Researcher: A lysine on one helix of the target sits among side chains from both chains of our antibody Fv. The target is a GYD domain-containing protein from Rhodospirillaceae.

Target: MSKYVFIAKYSIDAIKGMISSPQDRKDAIGKLLSAAGMSMTDCFFSPSSARVVLIAEGPAKARDALVMMIMASGSFDLDSEVIDIVDSDEFIDCMKQAGQLVSAYKAAGQ

Starting Fv: VH: QVQLVQSGAEVKKPGASVKVSCKASGYNFTDGQIHWVRQAPGQGLEWMGWIRPAVGYTNYAQKFQGRVTMTRDTSISTAYMELSRLRSDDTAVYYCARELVDFSLSGFDVDVYWGQGTLVTVSS VL: DIQMTQSPSSLSASVGDRVTITCRASQSIFGLLNWYQQKPGKAPKLLIYAASKLQSGVPSRFSGSGSGTDFTLTISSLQPEDFATYYCQQTQTPRYTFGQGTKVEIK

Modelled complex:
Amino acid sequence: MSKYVFIAKYSIDAIKGMISSPQDRKDAIGKLLSAAGMSMTDCFFSPSSARVVLIAEGPAKARDALVMMIMASGSFDLDSEVIDIVDSDEFIDCMKQAGQLVSAYKAAGQ
Amino acid sequence: QVQLVQSGAEVKKPGASVKVSCKASGYNFTDGQIHWVRQAPGQGLEWMGWIRPAVGYTNYAQKFQGRVTMTRDTSISTAYMELSRLRSDDTAVYYCARELVDFSLSGFDVDVYWGQGTLVTVSS
Amino acid sequence: DIQMTQSPSSLSASVGDRVTITCRASQSIFGLLNWYQQKPGKAPKLLIYAASKLQSGVPSRFSGSGSGTDFTLTISSLQPEDFATYYCQQTQTPRYTFGQGTKVEIK
């Protein structure tokens, strides 16, 4: 199951709405992810940058659909990111595979 | 008014398949998800999976992976659950349920509507 | 999949009693827990979602609390119509899971 970090910046209107009606938004975000076929690992909020940082896992089609929904919602600025992540064991495996590709490419180029 | 009307009771032999239908009315069928939940006699509720009617995507409980298929026909607002290779412990009432989640900046609200249930009896 | 364990499996109570049912998740589900009521021969009825939010039309004697792994359904003053089986359900993952149920019987 692929893992991601979503970094989304709230719009000014969204911030105004949250100030006027403060609530714990973590459950709502978790429910949205579940409905999209994803599972939330954790969720953090940055008041200083007006961002939510969301760690989640799920299939890439679900990730892409969520990104498009975030962009279309009006609650977030277009300055949003999704970053694919792996744990350290998976990262080691990626480095080993990259080494094989580097060797294969040099062999063909020679 | 939201209604989910399921097909009638069925009696099947072990090894057969059953396909239960769930006809929706009173709402836009492509909104939300349709869940399937079963309950064996005298037992608790067991979640089987969901289908998202808009796109046909499914998610199944691990126990039923490989035996259950959930489909829909949006032209007649009907969801289907097919369970194959039936055995006696598949005897249960099978429910469809519509989950609609409304998201907002203040959180989320949930509505769930249930079909009347379909008794499937598996006996030799 | 996340396992949900309810306690107790059954209980006997009298009209007017305060009833408490607990539900424990095998891992954090944040606040993404539903409570259902089911009477014999009927489909389940959603009472509470998001751990503590009452569904429209549910009497205020029902309340829910908890987050993470430990959750509680409370009926403050049991009424005759509350004798039923109660189920918790996690909705944090795409594969939902019910608890095994708690039967509330008249004493």
């Amino acid at each position: 199951m692929s893992k991601y970090v979503f970094i989304a910046k709230y719009s000014i209107d969204a911030i105004k709405g949250m100030i006027s009606s403060p609530q714990d938004r973590k459950d709502a975000i978790g429910k949205l992810l579940s409905a999209a076929g994803m599972s939330m690992t954790d969720c953090f909020f940055s008041p200083s940058s007006a961002r939510v940082v969301l760690i989640a896992e799920g299939p890439a089609k679900a990730r892409d659909a969520l990104v498009m929904m975030i962009m279309a919602s009006g609650s977030f600025d277009l300055d949003s990111e999704v970053i694919d992540i792996v744990d350290s064991d998976e990262f080691i495996d990626c480095m080993k595979q990259a080494g094989q590709l580097v060797s294969a490419y040099k062999a063909a180029g020679q | 008014q939201v209604q989910l009307v399921q097909s009638g009771a069925e009696v099947k032999k072990p090894g057969a398949s059953v396909k239960v239908s769930c006809k929706a009315s009173g709402y836009n069928f492509t909104d939300g998800q349709i869940h399937w939940v079963r309950q064996a006699p005298g037992q608790g509720l067991e979640w089987m999976g969901w289908i998202r009617p808009a796109v046909g995507y499914t998610n199944y409980a691990q126990k039923f992976q490989g035996r259950v298929t959930m489909t829909r026909d949006t032209s007649i607002s009907t969801a289907y659950m097919e369970l194959s290779r039936l055995r006696s412990d598949d005897t249960a009432v099978y429910y469809c349920a519509r989950e609609l989640v409304d998201f907002s900046l203040s959180g989320f609200d949930v509505d769930v509507y249930w079909g009347q249930g379909t008794l499937v009896t598996v006996s030799s | 999949d996340i396992q949900m364990t309810q306690s107790p499996s059954s209980l006997s109570a009298s009209v007017g009693d305060r009833v408490t049912i607990t539900c424990r998740a095998s891992q954090s589900i944040f606040g993404l827990l539903n409570w259902y009521q089911q009477k014999p021969g009927k489909a389940p009825k959603l009472l509470i979602y998001a751990a503590s939010k009452l569904q429209s039309g549910v009497p205020s004697r029902f309340s829910g609390s908890g987050s993470g792994t430990d959750f509680t359904l409370t009926i403050s003053s049991l009424q005759p119509e509350d004798f039923a089986t109660y189920y918790c359900q996690q909705t944090q993952t795409p594969r939902y899971t019910f608890g095994q149920g708690t039967k509330v019987e008249i004493k």

Modeller: That lysine is K31. Every structure and binding outcome here is a computer prediction, with nothing measured. HC and LC mark the antibody's heavy and light chains, numbered sequentially, and unprefixed residues are the target's.

Researcher: The first round pairs HC G107L with LC F30I. The glycine grazes Q23 and A28, and the phenylalanine rests against K26 and M40. Is the target held more firmly?

Modeller: No, far less firmly in the prediction, and no reliable pose emerges. Leucine may crowd the loop, or isoleucine may cover less surface than the ring.

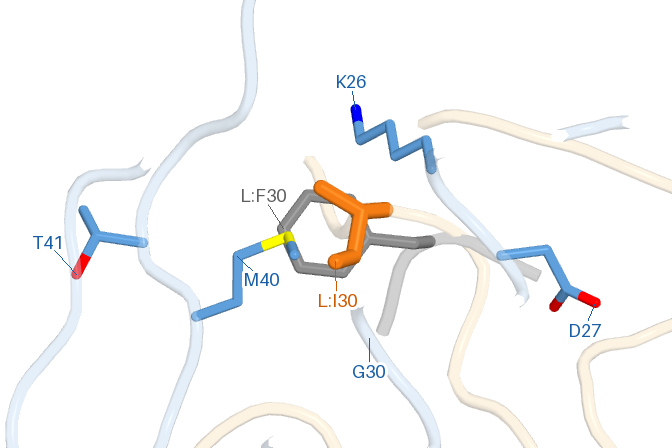
LC F30I near K26, D27 and M40, with the old side chain gray, the new one orange and target residues blue. These views use one predicted model apiece and draw its polar contacts as dashes; the text counts only contacts that most of the models share.

Researcher: What does HC F103Y with LC P94V do to binding strength? HC F103 lies against K31 and L32, and LC P94 against G37 and M38.

Modeller: Predicted strength drops sharply, with no settled pose. Burying a hydroxyl or loosening the proline's loop could each be costly.

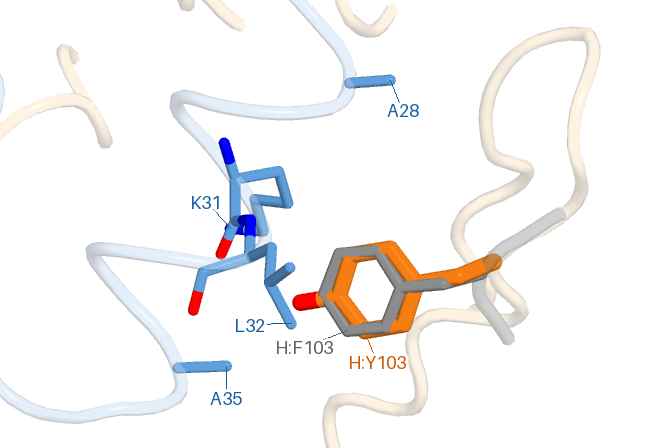
HC F103Y beside K31 and L32.

Researcher: HC E99 forms a salt bridge with K31. What do you expect from HC E99K?

Modeller: Much weaker expected binding, and the model cannot place the antibody with confidence. Reversing the charge probably turns attraction to K31 into repulsion.

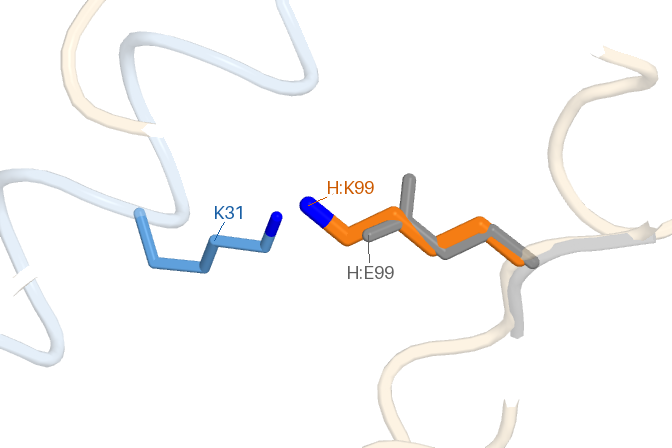
HC E99K near K31, overlaid on the earlier design's pose.

Researcher: Does LC P94S, at the proline touching G37 and M38, give a firmer hold?

Modeller: No, the modelled hold is weaker and the pose uncertain. Proline likely supplies both a rigid backbone and a nonpolar surface for this target loop, which serine lacks.

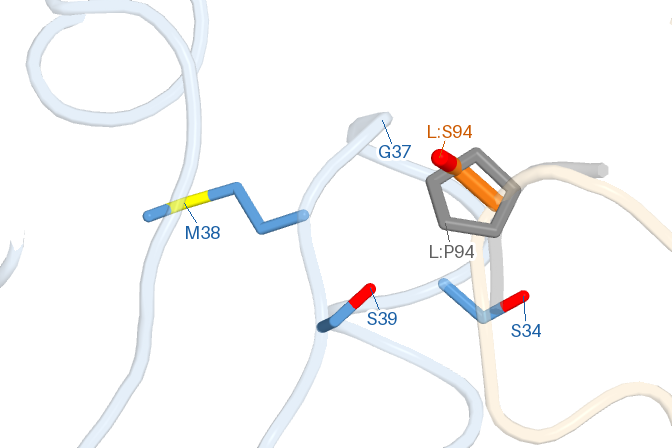
LC P94S beside G37, M38 and S39.

Researcher: Take HC F103L with LC F30Y, changing the rings against K31 and L32 and against K26 and M40. How does strength respond?

Modeller: It is predicted to fall steeply, leaving no dependable pose. Both sites may prefer phenylalanine, but the pair hides which replacement matters.

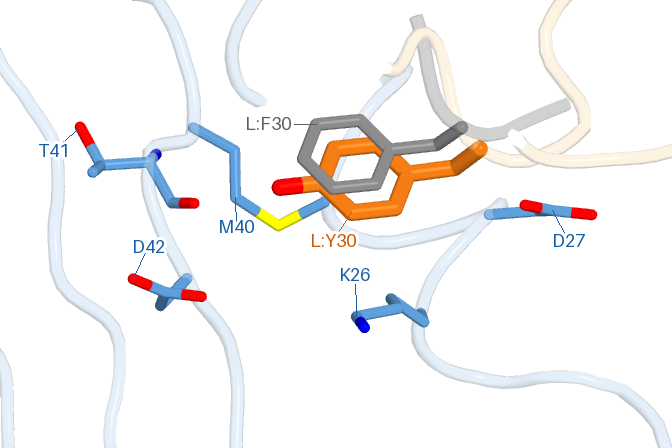
LC F30Y near K26, M40 and D42.

Researcher: LC Q92 hydrogen-bonds to the M40 backbone. What is the expected effect of LC Q92K?

Modeller: It is expected to enhance binding, and this becomes the working design. Lysine keeps that bond and adds one to S39. LC T93 shifts from S34 to S39 and HC Q33 reaches the A35 backbone, though LC Y96 loses its bond to K31. A long, flexible hydrogen-bond donor seems to suit this target strand.

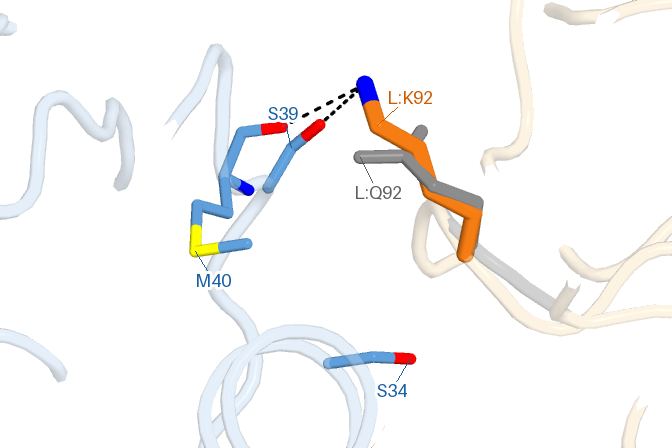
LC Q92K beside S34, S39 and M40.

Researcher: HC S106 only brushes Q23. Is the grip firmer with HC S106G?

Modeller: No, it is predicted to be about as firm, so serine stays. Glycine's backbone bonds to Q23, while LC Y96 loses a bond to the S34 backbone. The serine side chain apparently contributes little.

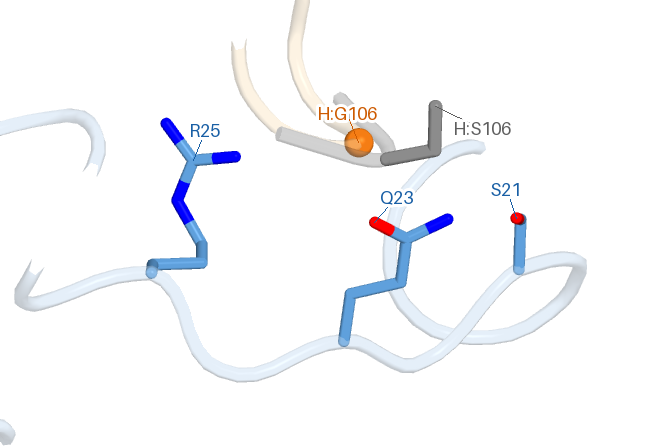
HC S106G near S21, Q23 and R25.

Researcher: How does HC Q33N affect strength, given glutamine's bond to the A35 backbone?

Modeller: Computed strength is essentially unaffected, and the working design stands. The shorter asparagine hardly reaches A35, while LC P94 gains contact with S39. That bond looks dispensable here.

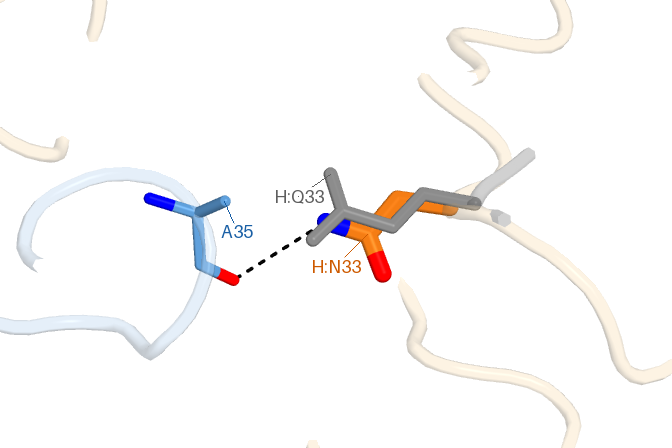
HC Q33N beside A35.

Researcher: Next is HC L105D/S106G. The leucine packs against A14 and G17 and bonds through its backbone to R25, while the serine skims Q23. What should we expect?

Modeller: Greatly diminished predicted binding, without a trustworthy pose. Glycine alone is neutral, which points to aspartate or the combination. Trading nonpolar packing for a charge may be too costly in this particular design.

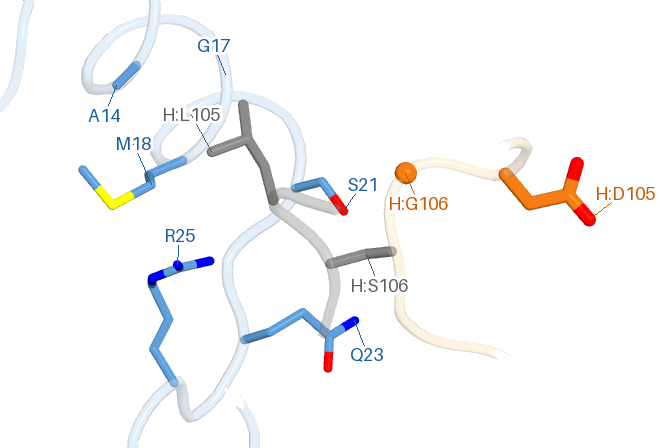
HC L105D/S106G near A14, G17, Q23 and R25, overlaid on the earlier design's pose.

Researcher: Does HC S106P with LC Y96K tighten the hold? The serine is barely in reach of Q23, and the tyrosine packs against and hydrogen-bonds to S34.

Modeller: No, the prediction is a looser hold. Proline packs against Q23 and lysine still bonds to S34, but its positive charge lands near K31, and LC T93 leaves S39 for S34. Repulsion is plausible, though the proline may share the cost.

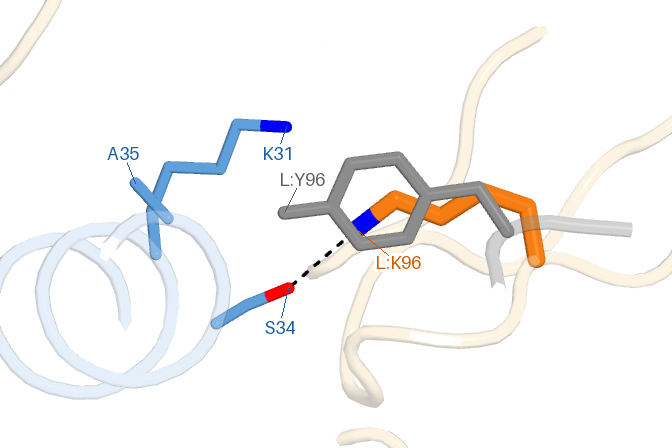
LC Y96K near K31, S34 and A35.

Researcher: What is the impact of HC R52M/S106G? The arginine bonds to the A35 backbone, and the serine still just meets Q23.

Modeller: Predicted strength increases, and both replacements enter the working design. Methionine packs against A36, glycine grazes Q23 and R25, and LC Y96 regains its bond to K31 while losing some contact with S34. Since glycine alone changes little, methionine probably helps, its nonpolar chain suiting these helix alanines.

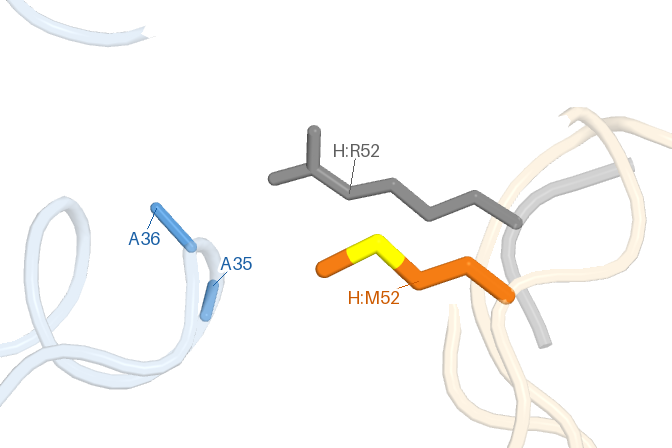
HC R52M beside A35 and A36.

Researcher: And HC Q33N/L105D? The glutamine bonds to the A35 backbone, and the leucine now packs against R25 as well as bonding to it through its backbone.

Modeller: It is expected to enhance binding, so both are carried forward. Asparagine keeps the A35 bond, aspartate's backbone bonds to Q23, and HC W50 loses contact with G37. The contacts don't explain the gain. This differs from the earlier aspartate variant only by HC M52 and HC N33, so context evidently matters.

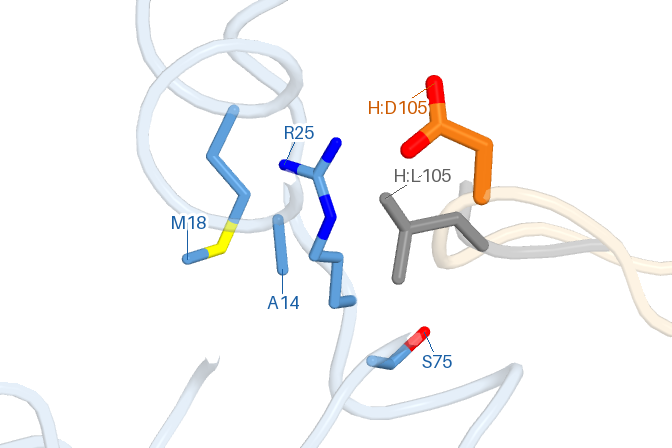
HC L105D near A14, M18 and R25.

Researcher: Is the target bound more firmly with HC N59E and LC F30W? The asparagine lightly touches G37, and the phenylalanine covers K26 and M40.

Modeller: No, far less firmly according to the model. Glutamate finds no stable partner. Tryptophan extends onto T41 and D42, but HC D105 loses its Q23 bond and HC Y57 moves from K61 to P59. The larger ring may shift the fit, though either replacement could be responsible.

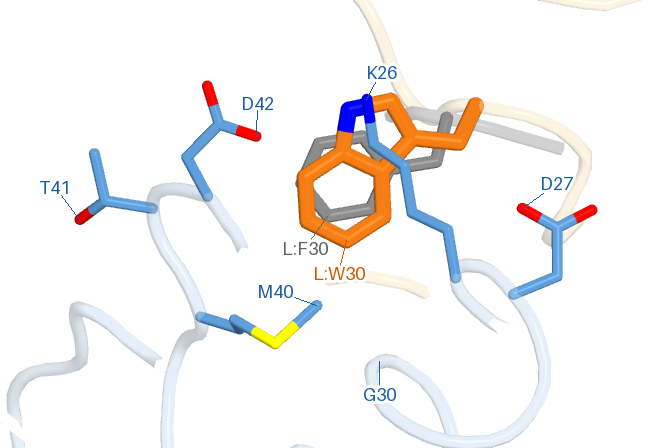
LC F30W near K26, M40, T41 and D42.

Researcher: What happens to strength with HC M52L and LC K92L? The methionine sits against A36, and the lysine bonds to S39 and the M40 backbone.

Modeller: It decreases in the prediction, so neither is kept. HC L52 makes no lasting contact and LC L92 only skims the strand, while the bonds from HC N33 to A35 and LC T93 to S39 disappear. Leucine probably lacks methionine's reach, and its side chain cannot hydrogen-bond.

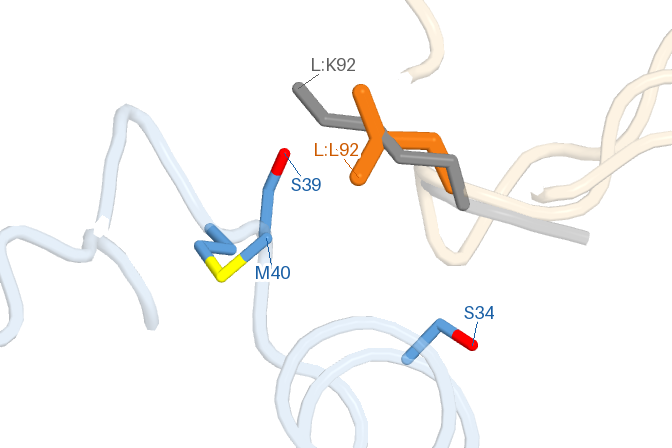
LC K92L beside S34, S39 and M40.

Researcher: Which design is best overall?

Modeller: The one carrying HC Q33N/R52M/L105D/S106G and LC Q92K. Its predicted binding is far better than the start's, with moderate confidence in the interface.

Final Fv: VH: QVQLVQSGAEVKKPGASVKVSCKASGYNFTDGNIHWVRQAPGQGLEWMGWIMPAVGYTNYAQKFQGRVTMTRDTSISTAYMELSRLRSDDTAVYYCARELVDFSDGGFDVDVYWGQGTLVTVSS VL: DIQMTQSPSSLSASVGDRVTITCRASQSIFGLLNWYQQKPGKAPKLLIYAASKLQSGVPSRFSGSGSGTDFTLTISSLQPEDFATYYCQQTKTPRYTFGQGTKVEIK

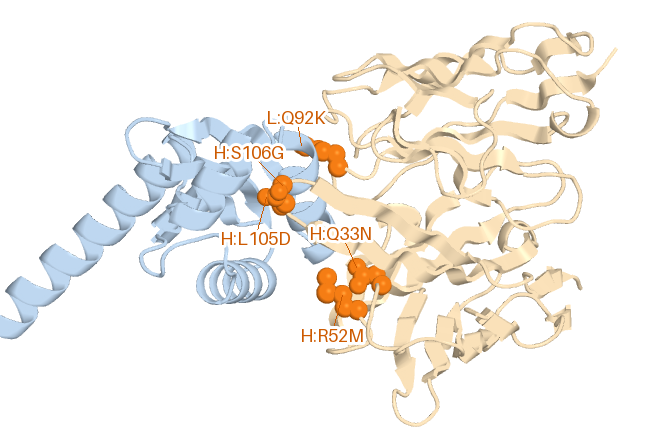
The whole final complex, target pale blue and antibody pale orange, with changed side chains as orange spheres.

Researcher: What does this target want from a binder?

Modeller: The predictions favor an acid at HC 99 facing K31, with HC V101, HC F103, HC F108 and LC L32 packed around that lysine and LC Y96 bonding to it. They favor lysine at LC 92 for S39 and the M40 backbone, proline at LC 94 against G37 and M38, and probably methionine at HC 52 against A36. Keep phenylalanine at LC 30 and HC 103, although the evidence comes only from paired replacements. HC 106 tolerates glycine, and aspartate at HC 105 depends on the rest of the design. Avoid positive charge beside K31, and be wary of leucine where the interface uses a long or polar side chain.